Case study: a nanobody against the putative regulatory protein E3J21_08740

A phenylalanine in one of the target's strands gives this site its character. It offers a broad aromatic face to a binder, with nonpolar strand residues on one side and, two positions along the chain, an aspartate that brings negative charge. A partner therefore has to satisfy greasy and charged surface within a short distance. The target is the putative regulatory protein E3J21_08740 from Chloroflexota, and the binder is a nanobody, a single antibody domain that makes contact mainly through three loops, CDR1, CDR2 and CDR3.

Target sequence: MKAELLHIGFGGAIAANRILAVVSPDSAPIRRLIRQAKEKGLAIDMTRGRKAKAAIFLDSGHIALAALQPETIVGRLRQQHERFES

Starting nanobody: QVQLVETGGGLVQAGGSLRLSCVASGGTFSIIVVGWFRQAPGKERDFVAGIVSVDGDAYYQDSVKGRFTISRDNAKNTVYLQMNSLKPEDTAVYYCKALISPPPGSDDYESVWGRGTLVTVSS

The predicted pose of the binder on its target:
Amino acid sequence: MKAELLHIGFGGAIAANRILAVVSPDSAPIRRLIRQAKEKGLAIDMTRGRKAKAAIFLDSGHIALAALQPETIVGRLRQQHERFES
Amino acid sequence: QVQLVETGGGLVQAGGSLRLSCVASGGTFSIIVVGWFRQAPGKERDFVAGIVSVDGDAYYQDSVKGRFTISRDNAKNTVYLQMNSLKPEDTAVYYCKALISPPPGSDDYESVWGRGTLVTVSS
């Protein structure tokens, strides 16, 4: 099965069907989870050096970091799901 | 082996409400994230809502935002999906999926699907 890619800015993309949650990275508990993921090689930095605004939890245990607000990412997910084939 | 079991599905009229539960059991584990998905007849499985267990931060697909609420009870290893203002297009088999961490010191993350629970919304 081919995964649909969700584009998350700056040339980054992730498999939309693997997303479990999209949240702010700002809370202490979420920052700890991100640090643990980095230590395990499971963090995917897709910010291109900008401040991370969203943490995207994937079903593989990876956490992708994006420089887009969670609400923007959610909006792009909805646009992909509403796309019609002719 | 962690198992997820969904309950709370059933037949309901449009405008009604249902509360789904996703209970995790089996061995020693920590739930990291739980997502709810649904699969309508003839369609692919679709994301509905997700929650991060450590702080309860939640995320919703736009089509259910304002009508559905995801919540969790970490002491019971249970995640809930409260579905209000149900519409016929909400008819689907609902599945939970969890990202699970084994006991501290393990690097083996895994994800587990539940068996699904049918929700039918009649017009």

Residues are numbered sequentially along each chain, not by an antibody scheme. All structures and outcomes here are computed: each verdict rests on how a structure prediction model scores the interface, and no assay has been run.

In the starting model, the nanobody's Ile32 and Val33 (CDR1) and Val52 (CDR2) cover the target's Phe57. Lys97 (CDR3) forms a salt bridge with the target's Asp59, and Tyr109 (CDR3) reaches the target's Lys40, Leu42 and Gly61. This design is the first baseline, and each mutant is compared with the baseline of its moment.

The first mutant carries two CDR2 edits, Asp55Phe and Asp57Leu. Asp55 hydrogen-bonds to the target's Ser27 and rests on Ile30, while Asp57 lies against Val23. The pair is predicted to impair binding, and the baseline stays. The model places neither new side chain reliably, so no new contacts can be read. One likely factor is that phenylalanine's side chain cannot form the hydrogen bond to Ser27.

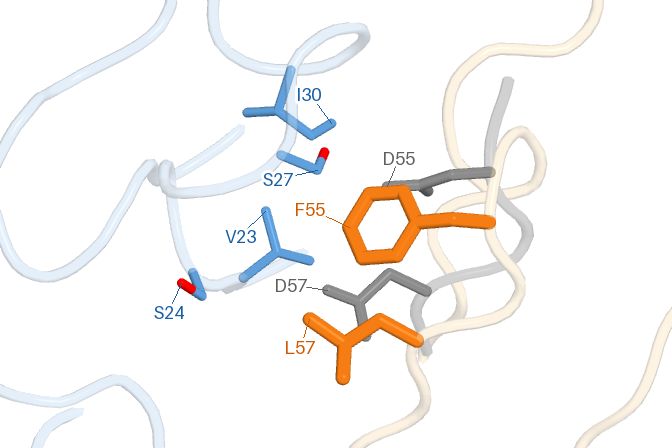
Asp55Phe and Asp57Leu near the target's Val23, Ser24, Ser27 and Ile30, with the old side chains gray, the new ones orange and the target's residues blue. In every panel, a dashed line is a polar contact in that particular model; the text goes by what most predictions agree on, which may be fewer bonds.

Next come two CDR1 edits, Ile32Ser and Gly35Ser. Ile32 sits against the target's Phe57, and Gly35 makes only slight contact with Leu20. Binding is again predicted to be impaired, so the baseline is kept. Neither serine has a trustworthy position. Serine is small and polar, probably a poor substitute for isoleucine against an aromatic ring, though the two edits cannot be separated.

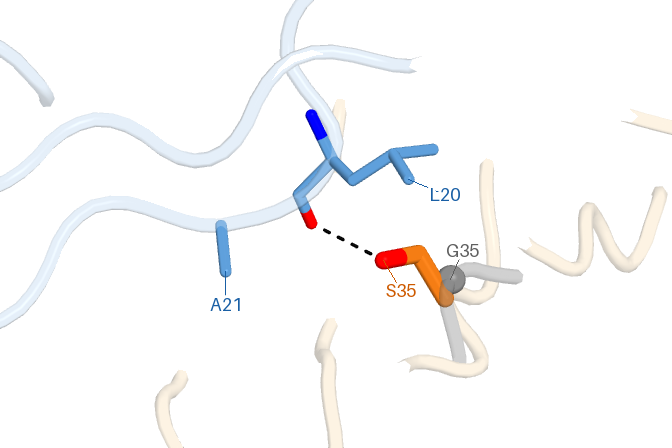
Gly35Ser beside the target's Leu20 and Ala21.

Gly35Asp now changes the CDR1 glycine alone, at the same light contact with the target's Leu20. This mutant, too, is predicted to impair binding, and it is set aside. The aspartate's placement is uncertain. A plausible reason is that a charged side chain is unwelcome where a glycine meets a leucine.

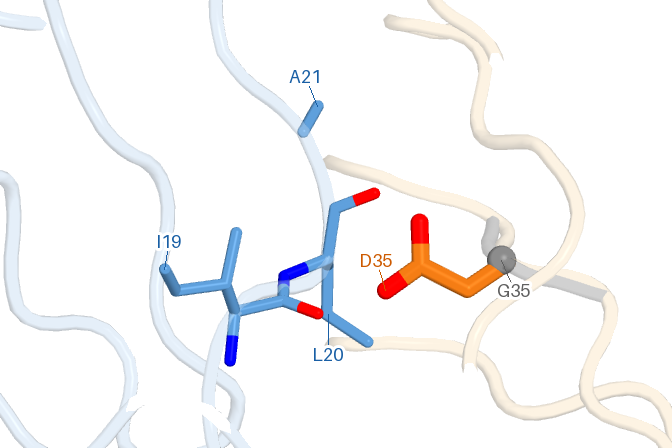
Gly35Asp laid onto the earlier design's pose, near the target's Ile19, Leu20 and Ala21.

The following mutant joins Gly50Tyr in CDR2 to Asp107Trp in CDR3. Gly50 grazes the target's Leu20, and Asp107 grazes Lys40. The prediction is impaired binding, and the baseline does not move. Neither aromatic residue is placed with confidence. Both are much larger than what they replace, so crowding is a reasonable guess, but the pair does not show which edit matters.

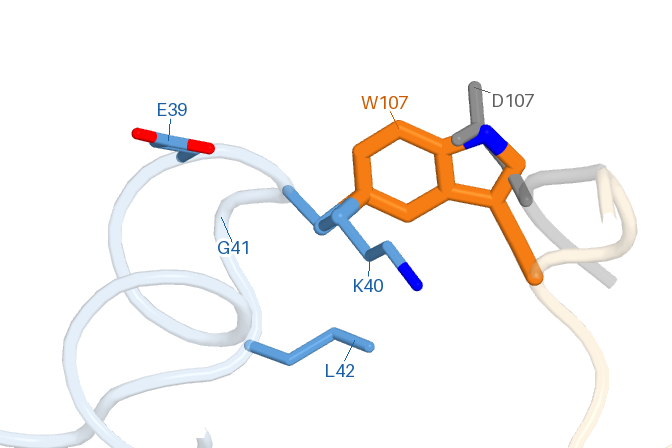
Asp107Trp near the target's Glu39, Lys40, Gly41 and Leu42.

Val52Asn and Val54Trp alter two CDR2 valines. Val52 nestles among the target's Val23, Ile30 and Phe57; Val54 touches Pro29. Together the edits are predicted to impair binding and are not carried forward. The new contacts cannot be read with confidence. Asparagine's polarity probably suits Val52's nonpolar surroundings badly, while the tryptophan's share remains unknown.

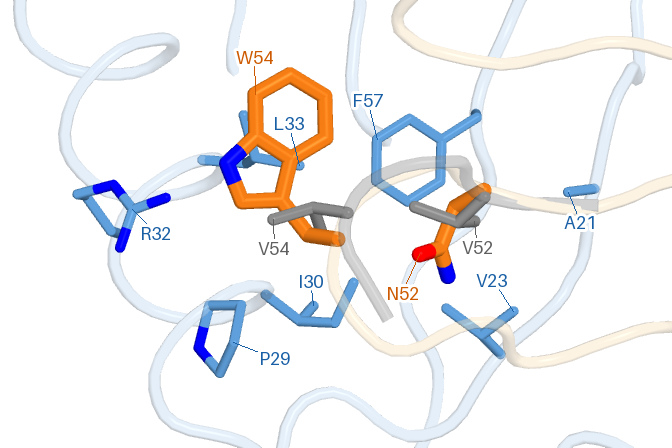
Val52Asn and Val54Trp laid onto the earlier design's pose, near the target's Ala21, Val23, Pro29, Ile30, Arg32, Leu33 and Phe57.

In CDR3, Leu99Ile is a single, conservative edit. Leu99 lies against the target's Gly61. Even so, the mutant is predicted to impair binding, and the baseline remains. The isoleucine has no dependable placement. Since the two side chains are equally nonpolar and alike in size, the difference probably lies in shape: isoleucine branches closer to the backbone.

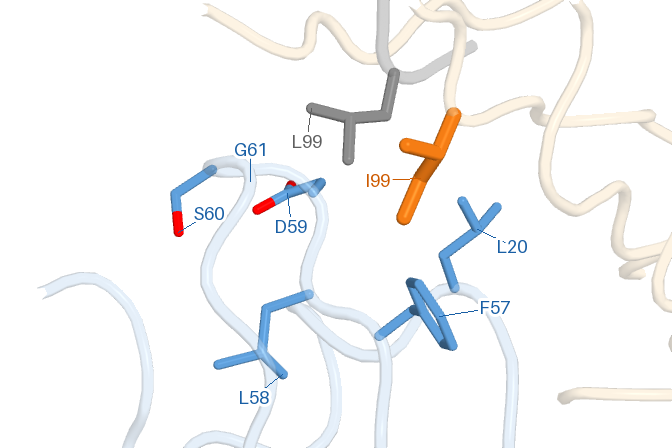
Leu99Ile near the target's Leu20, Phe57, Leu58, Asp59, Ser60 and Gly61.

Two more CDR3 edits arrive together, Pro103Arg and Asp107Gly. Pro103 has no steady contact with the target, and Asp107 meets Lys40 only lightly. This mutant is predicted to improve binding and becomes the baseline. Arg103 still finds no steady partner, and Gly107 keeps the light touch on Lys40. Elsewhere, the nanobody's Tyr59 gains contact with the target's Val23, while Asp62 loses Arg78. These small shifts do not explain the gain, nor do they divide it between the edits.

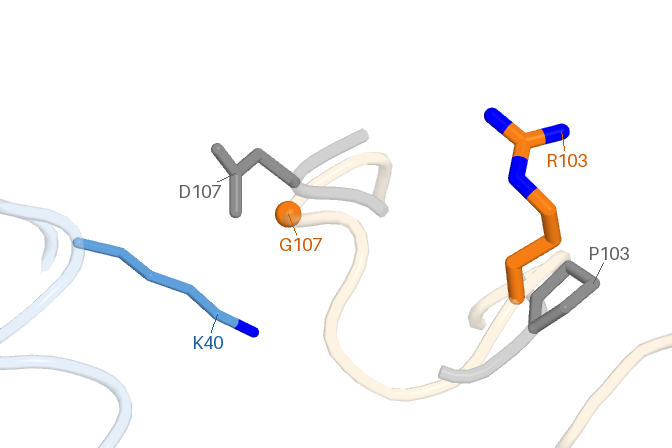
Asp107Gly and Pro103Arg near the target's Lys40.

Lys97Thr acts on the CDR3 lysine that touches the target's Leu20 and forms a salt bridge with Asp59. It is predicted to impair binding by a large margin, so Lys97 is retained. Thr97 is not reliably placed. The likely reason is charge: threonine is neutral and cannot form a salt bridge with Asp59.

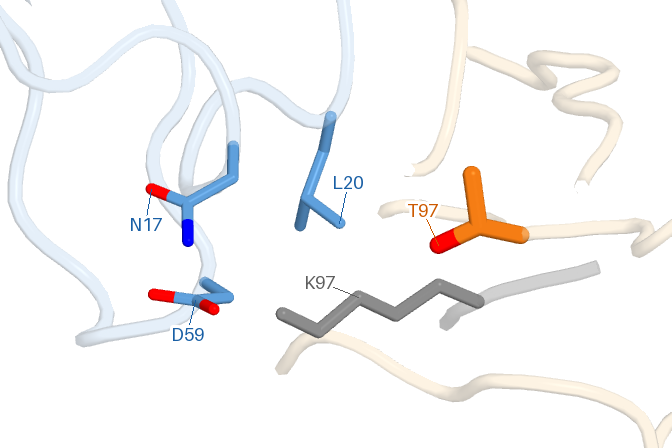
Lys97Thr near the target's Asn17, Leu20 and Asp59.

Gly35Tyr in CDR1 is paired with Asp57Gly in CDR2. Gly35 lightly touches the target's Leu20, and Asp57 lies on Val23. The mutant is predicted to impair binding severely, and the baseline holds. Neither replacement has a reliable position. Tyrosine's bulk at a glycine position may be part of the cause, but the effect of Asp57Gly is not isolated.

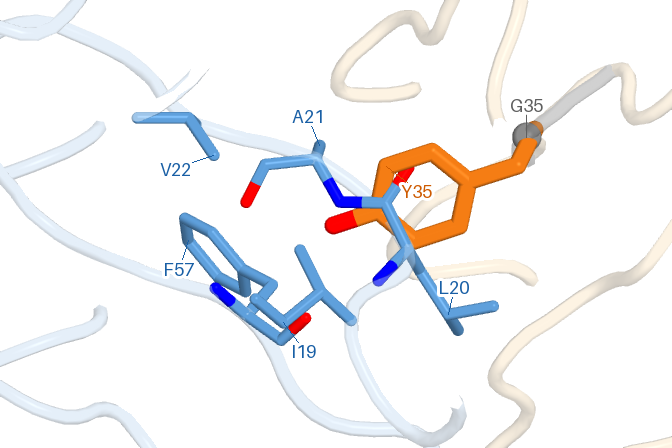
Gly35Tyr laid onto the earlier design's pose, near the target's Ile19, Leu20, Ala21, Val22 and Phe57.

Tyr59Ala trims a large CDR2 side chain that, in the current baseline, contacts the target's Val22, Val23, Pro70 and Glu71. On its own, this edit is predicted to improve binding greatly, and it is carried forward. Ala59 keeps only the contact with Val22. Fewer contacts would not suggest such a gain; perhaps the smaller side chain relieves crowding, but the contacts do not show it.

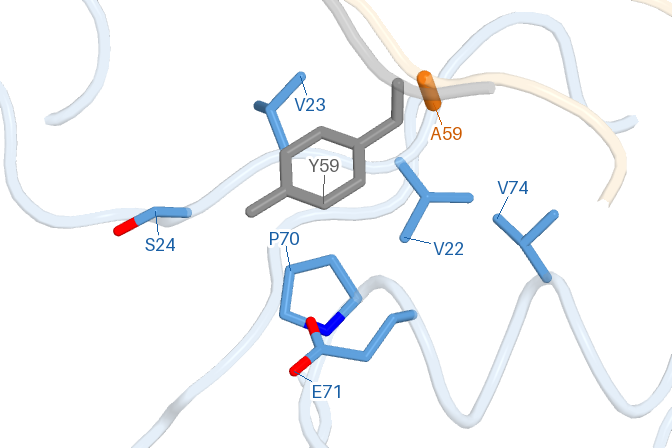
Tyr59Ala near the target's Val22, Val23, Ser24, Pro70, Glu71 and Val74.

Val34Tyr in CDR1 and Val52Tyr in CDR2 put two tyrosines into the nanobody. Val34 brushes the target's Leu20, while Val52 contacts Val23, Ile30 and Phe57. Binding is predicted to be heavily impaired, and the baseline is unchanged. The tyrosines' contacts are unresolved. Tyrosine is far bulkier than valine, so poor fit is a fair inference for the pair.

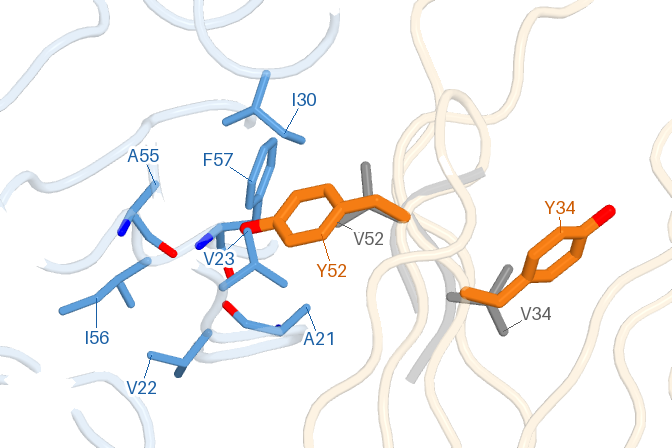
Val52Tyr and Val34Tyr laid onto the earlier design's pose, near the target's Ala21, Val22, Val23, Ile30, Ala55, Ile56 and Phe57.

Gly35Ile comes with Ser111Ala in CDR3. Gly35 makes its slight contact with the target's Leu20; Ser111 rests on Asp59, and its side chain hydrogen-bonds to that residue's backbone. A large loss of binding is predicted, and neither edit is kept. No new contacts are clear. Alanine lacks the hydroxyl needed for Ser111's hydrogen bond, which may contribute alongside the added bulk at position 35.

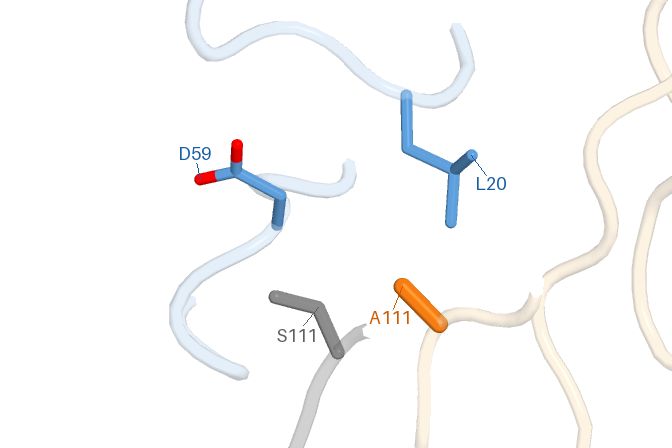
Ser111Ala near the target's Leu20 and Asp59.

Gly35Ser returns, this time with Tyr109Asn in CDR3. Gly35 again only skims the target's Leu20, and Tyr109 lies against Leu42 and Gly61. The mutant is predicted to impair binding greatly, leaving the baseline in place. Here the model does place the new residues: Ser35 rests on Leu20 and hydrogen-bonds to its backbone, while Asn109 retains just a faint contact with Gly61. The loss of Leu42 may matter, but the contacts do not account for so large a drop.

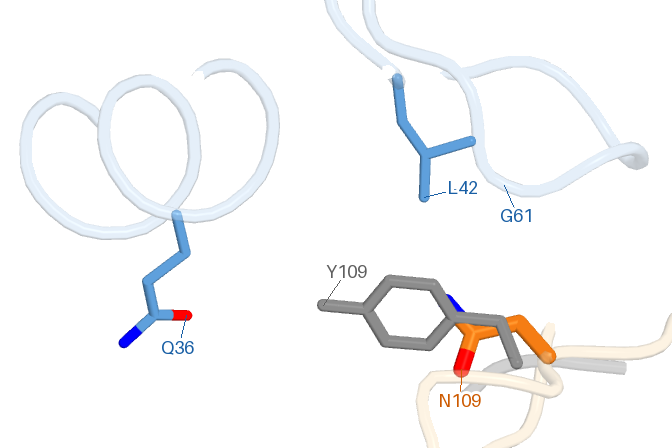
Tyr109Asn near the target's Gln36, Leu42 and Gly61.

Val54Leu in CDR2 is combined with Ser111Arg in CDR3. Val54 touches the target's Pro29, and Ser111 holds Asp59 through contact and a side-chain hydrogen bond to its backbone. This combination is predicted to impair binding by a wide margin and is dropped. Neither new side chain is confidently positioned. Arginine is much larger than serine and may not fit in its place, though the leucine could also contribute.

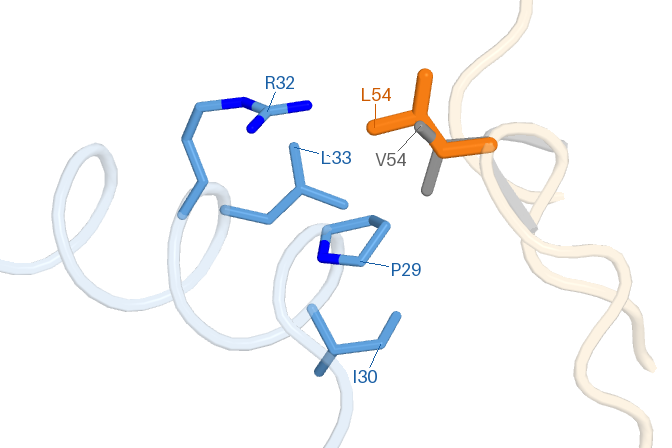
Val54Leu near the target's Pro29, Ile30, Arg32 and Leu33.

Asp57Ser is a lone CDR2 edit at a residue lying against the target's Val23. It is predicted to improve binding, and the mutant becomes the baseline. Ser57 maintains the contact with Val23. With the contact unchanged, a likely reason is the removal of a negative charge beside a nonpolar side chain.

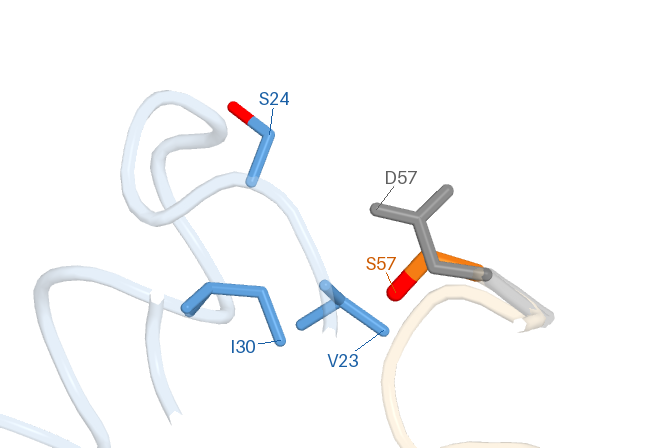
Asp57Ser near the target's Val23, Ser24 and Ile30.

Tyr109Lys and Glu110Arg are neighboring CDR3 edits. Tyr109 now hydrogen-bonds to the target's Lys40 and lies on Leu42 and Gly61; Glu110 has no steady contact. Binding is predicted to stay about the same, and the baseline is not replaced. Lys109 only grazes Gly61, Arg110 finds no steady partner, and the nanobody's Leu99 loses contact with the target's Asp59. Those losses would suggest a weaker interface, so the contacts do not explain the even result.

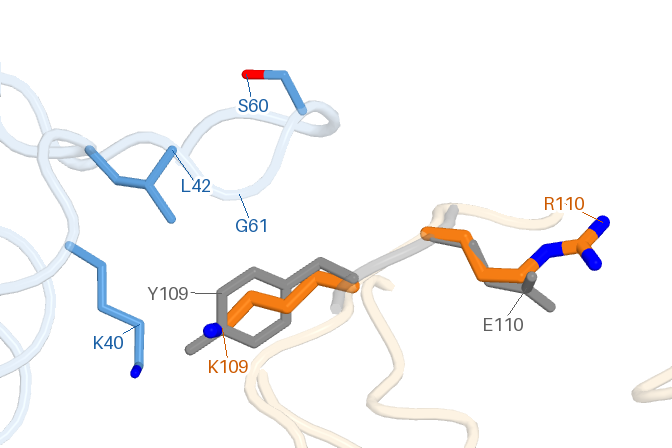
Tyr109Lys and Glu110Arg near the target's Lys40, Leu42, Ser60 and Gly61.

Val52Asn reappears, joined by Ser57Leu, both in CDR2. Val52 touches the target's Val23, Ile30 and Phe57, and Ser57 touches Val23. The mutant is predicted to impair binding strongly, and the baseline stands. Neither side chain is placed reliably. Polar asparagine among nonpolar neighbors is again a plausible cause, with the leucine's part unresolved.

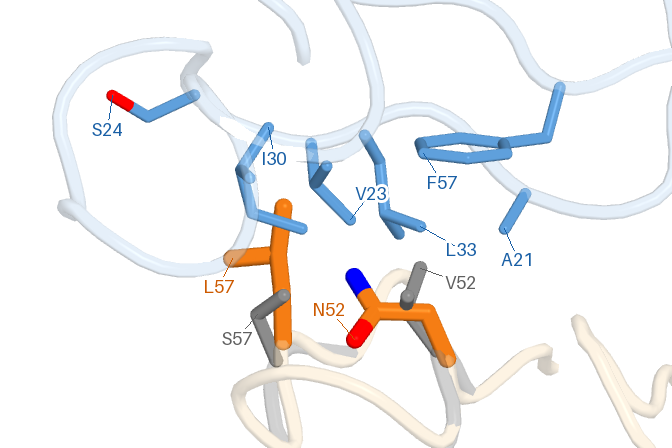
Val52Asn and Ser57Leu laid onto the earlier design's pose, near the target's Ala21, Val23, Ser24, Ile30, Leu33 and Phe57.

The best design overall is therefore the last baseline, which carries Pro103Arg, Asp107Gly, Tyr59Ala and Asp57Ser. It is predicted to bind far better than the starting nanobody, and its modelled interface is confident.

Final nanobody: QVQLVETGGGLVQAGGSLRLSCVASGGTFSIIVVGWFRQAPGKERDFVAGIVSVDGSAAYQDSVKGRFTISRDNAKNTVYLQMNSLKPEDTAVYYCKALISPRPGSGDYESVWGRGTLVTVSS

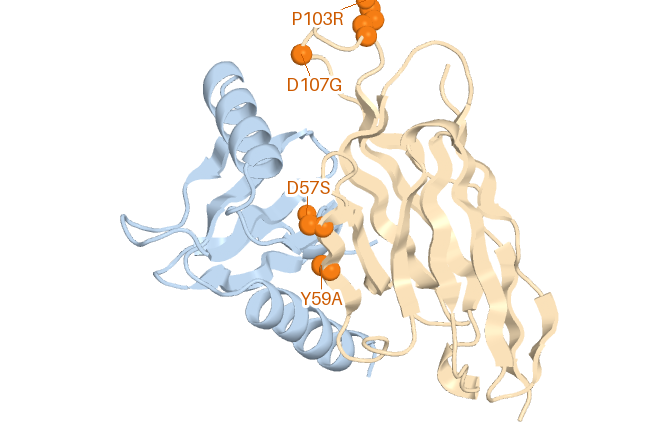
The whole final complex, with the target pale blue, the nanobody pale orange and the side chains that differ from the start shown as orange spheres.

What this target wants from a binder, as far as the predictions show, is a compact nonpolar center with a positive charge beside it. For the target's Phe57, they favor valines at nanobody positions 33 and 52. Asparagine and tyrosine at position 52 both accompany losses, though always with a second edit. Near Leu20, they favor glycine at position 35: aspartate alone impairs predicted binding, and serine, tyrosine and isoleucine do no better in combination.

For Asp59, the predictions clearly favor a lysine at position 97, and the single edit to threonine is costly. Serine at position 111 adds a hydrogen bond to Asp59's backbone; alanine and arginine there appear only in losing pairs. Leucine at 99 is preferred to isoleucine. Tyrosine at 109 reaches Lys40, Leu42 and Gly61, but its importance is unsettled, since lysine beside a second edit leaves the prediction level.

In CDR2, the predictions favor small side chains at two positions: alanine at 59 and serine at 57, each supported by a single edit. Asp55, with its hydrogen bond to Ser27, and Val54, beside Pro29, are best left alone, although neither was tested by itself. The gain from Arg103 and Gly107 belongs to the pair. Above all, the predictions advise against adding bulk near Leu20, placing polar groups against the nonpolar center, or giving up the positive charge that faces Asp59.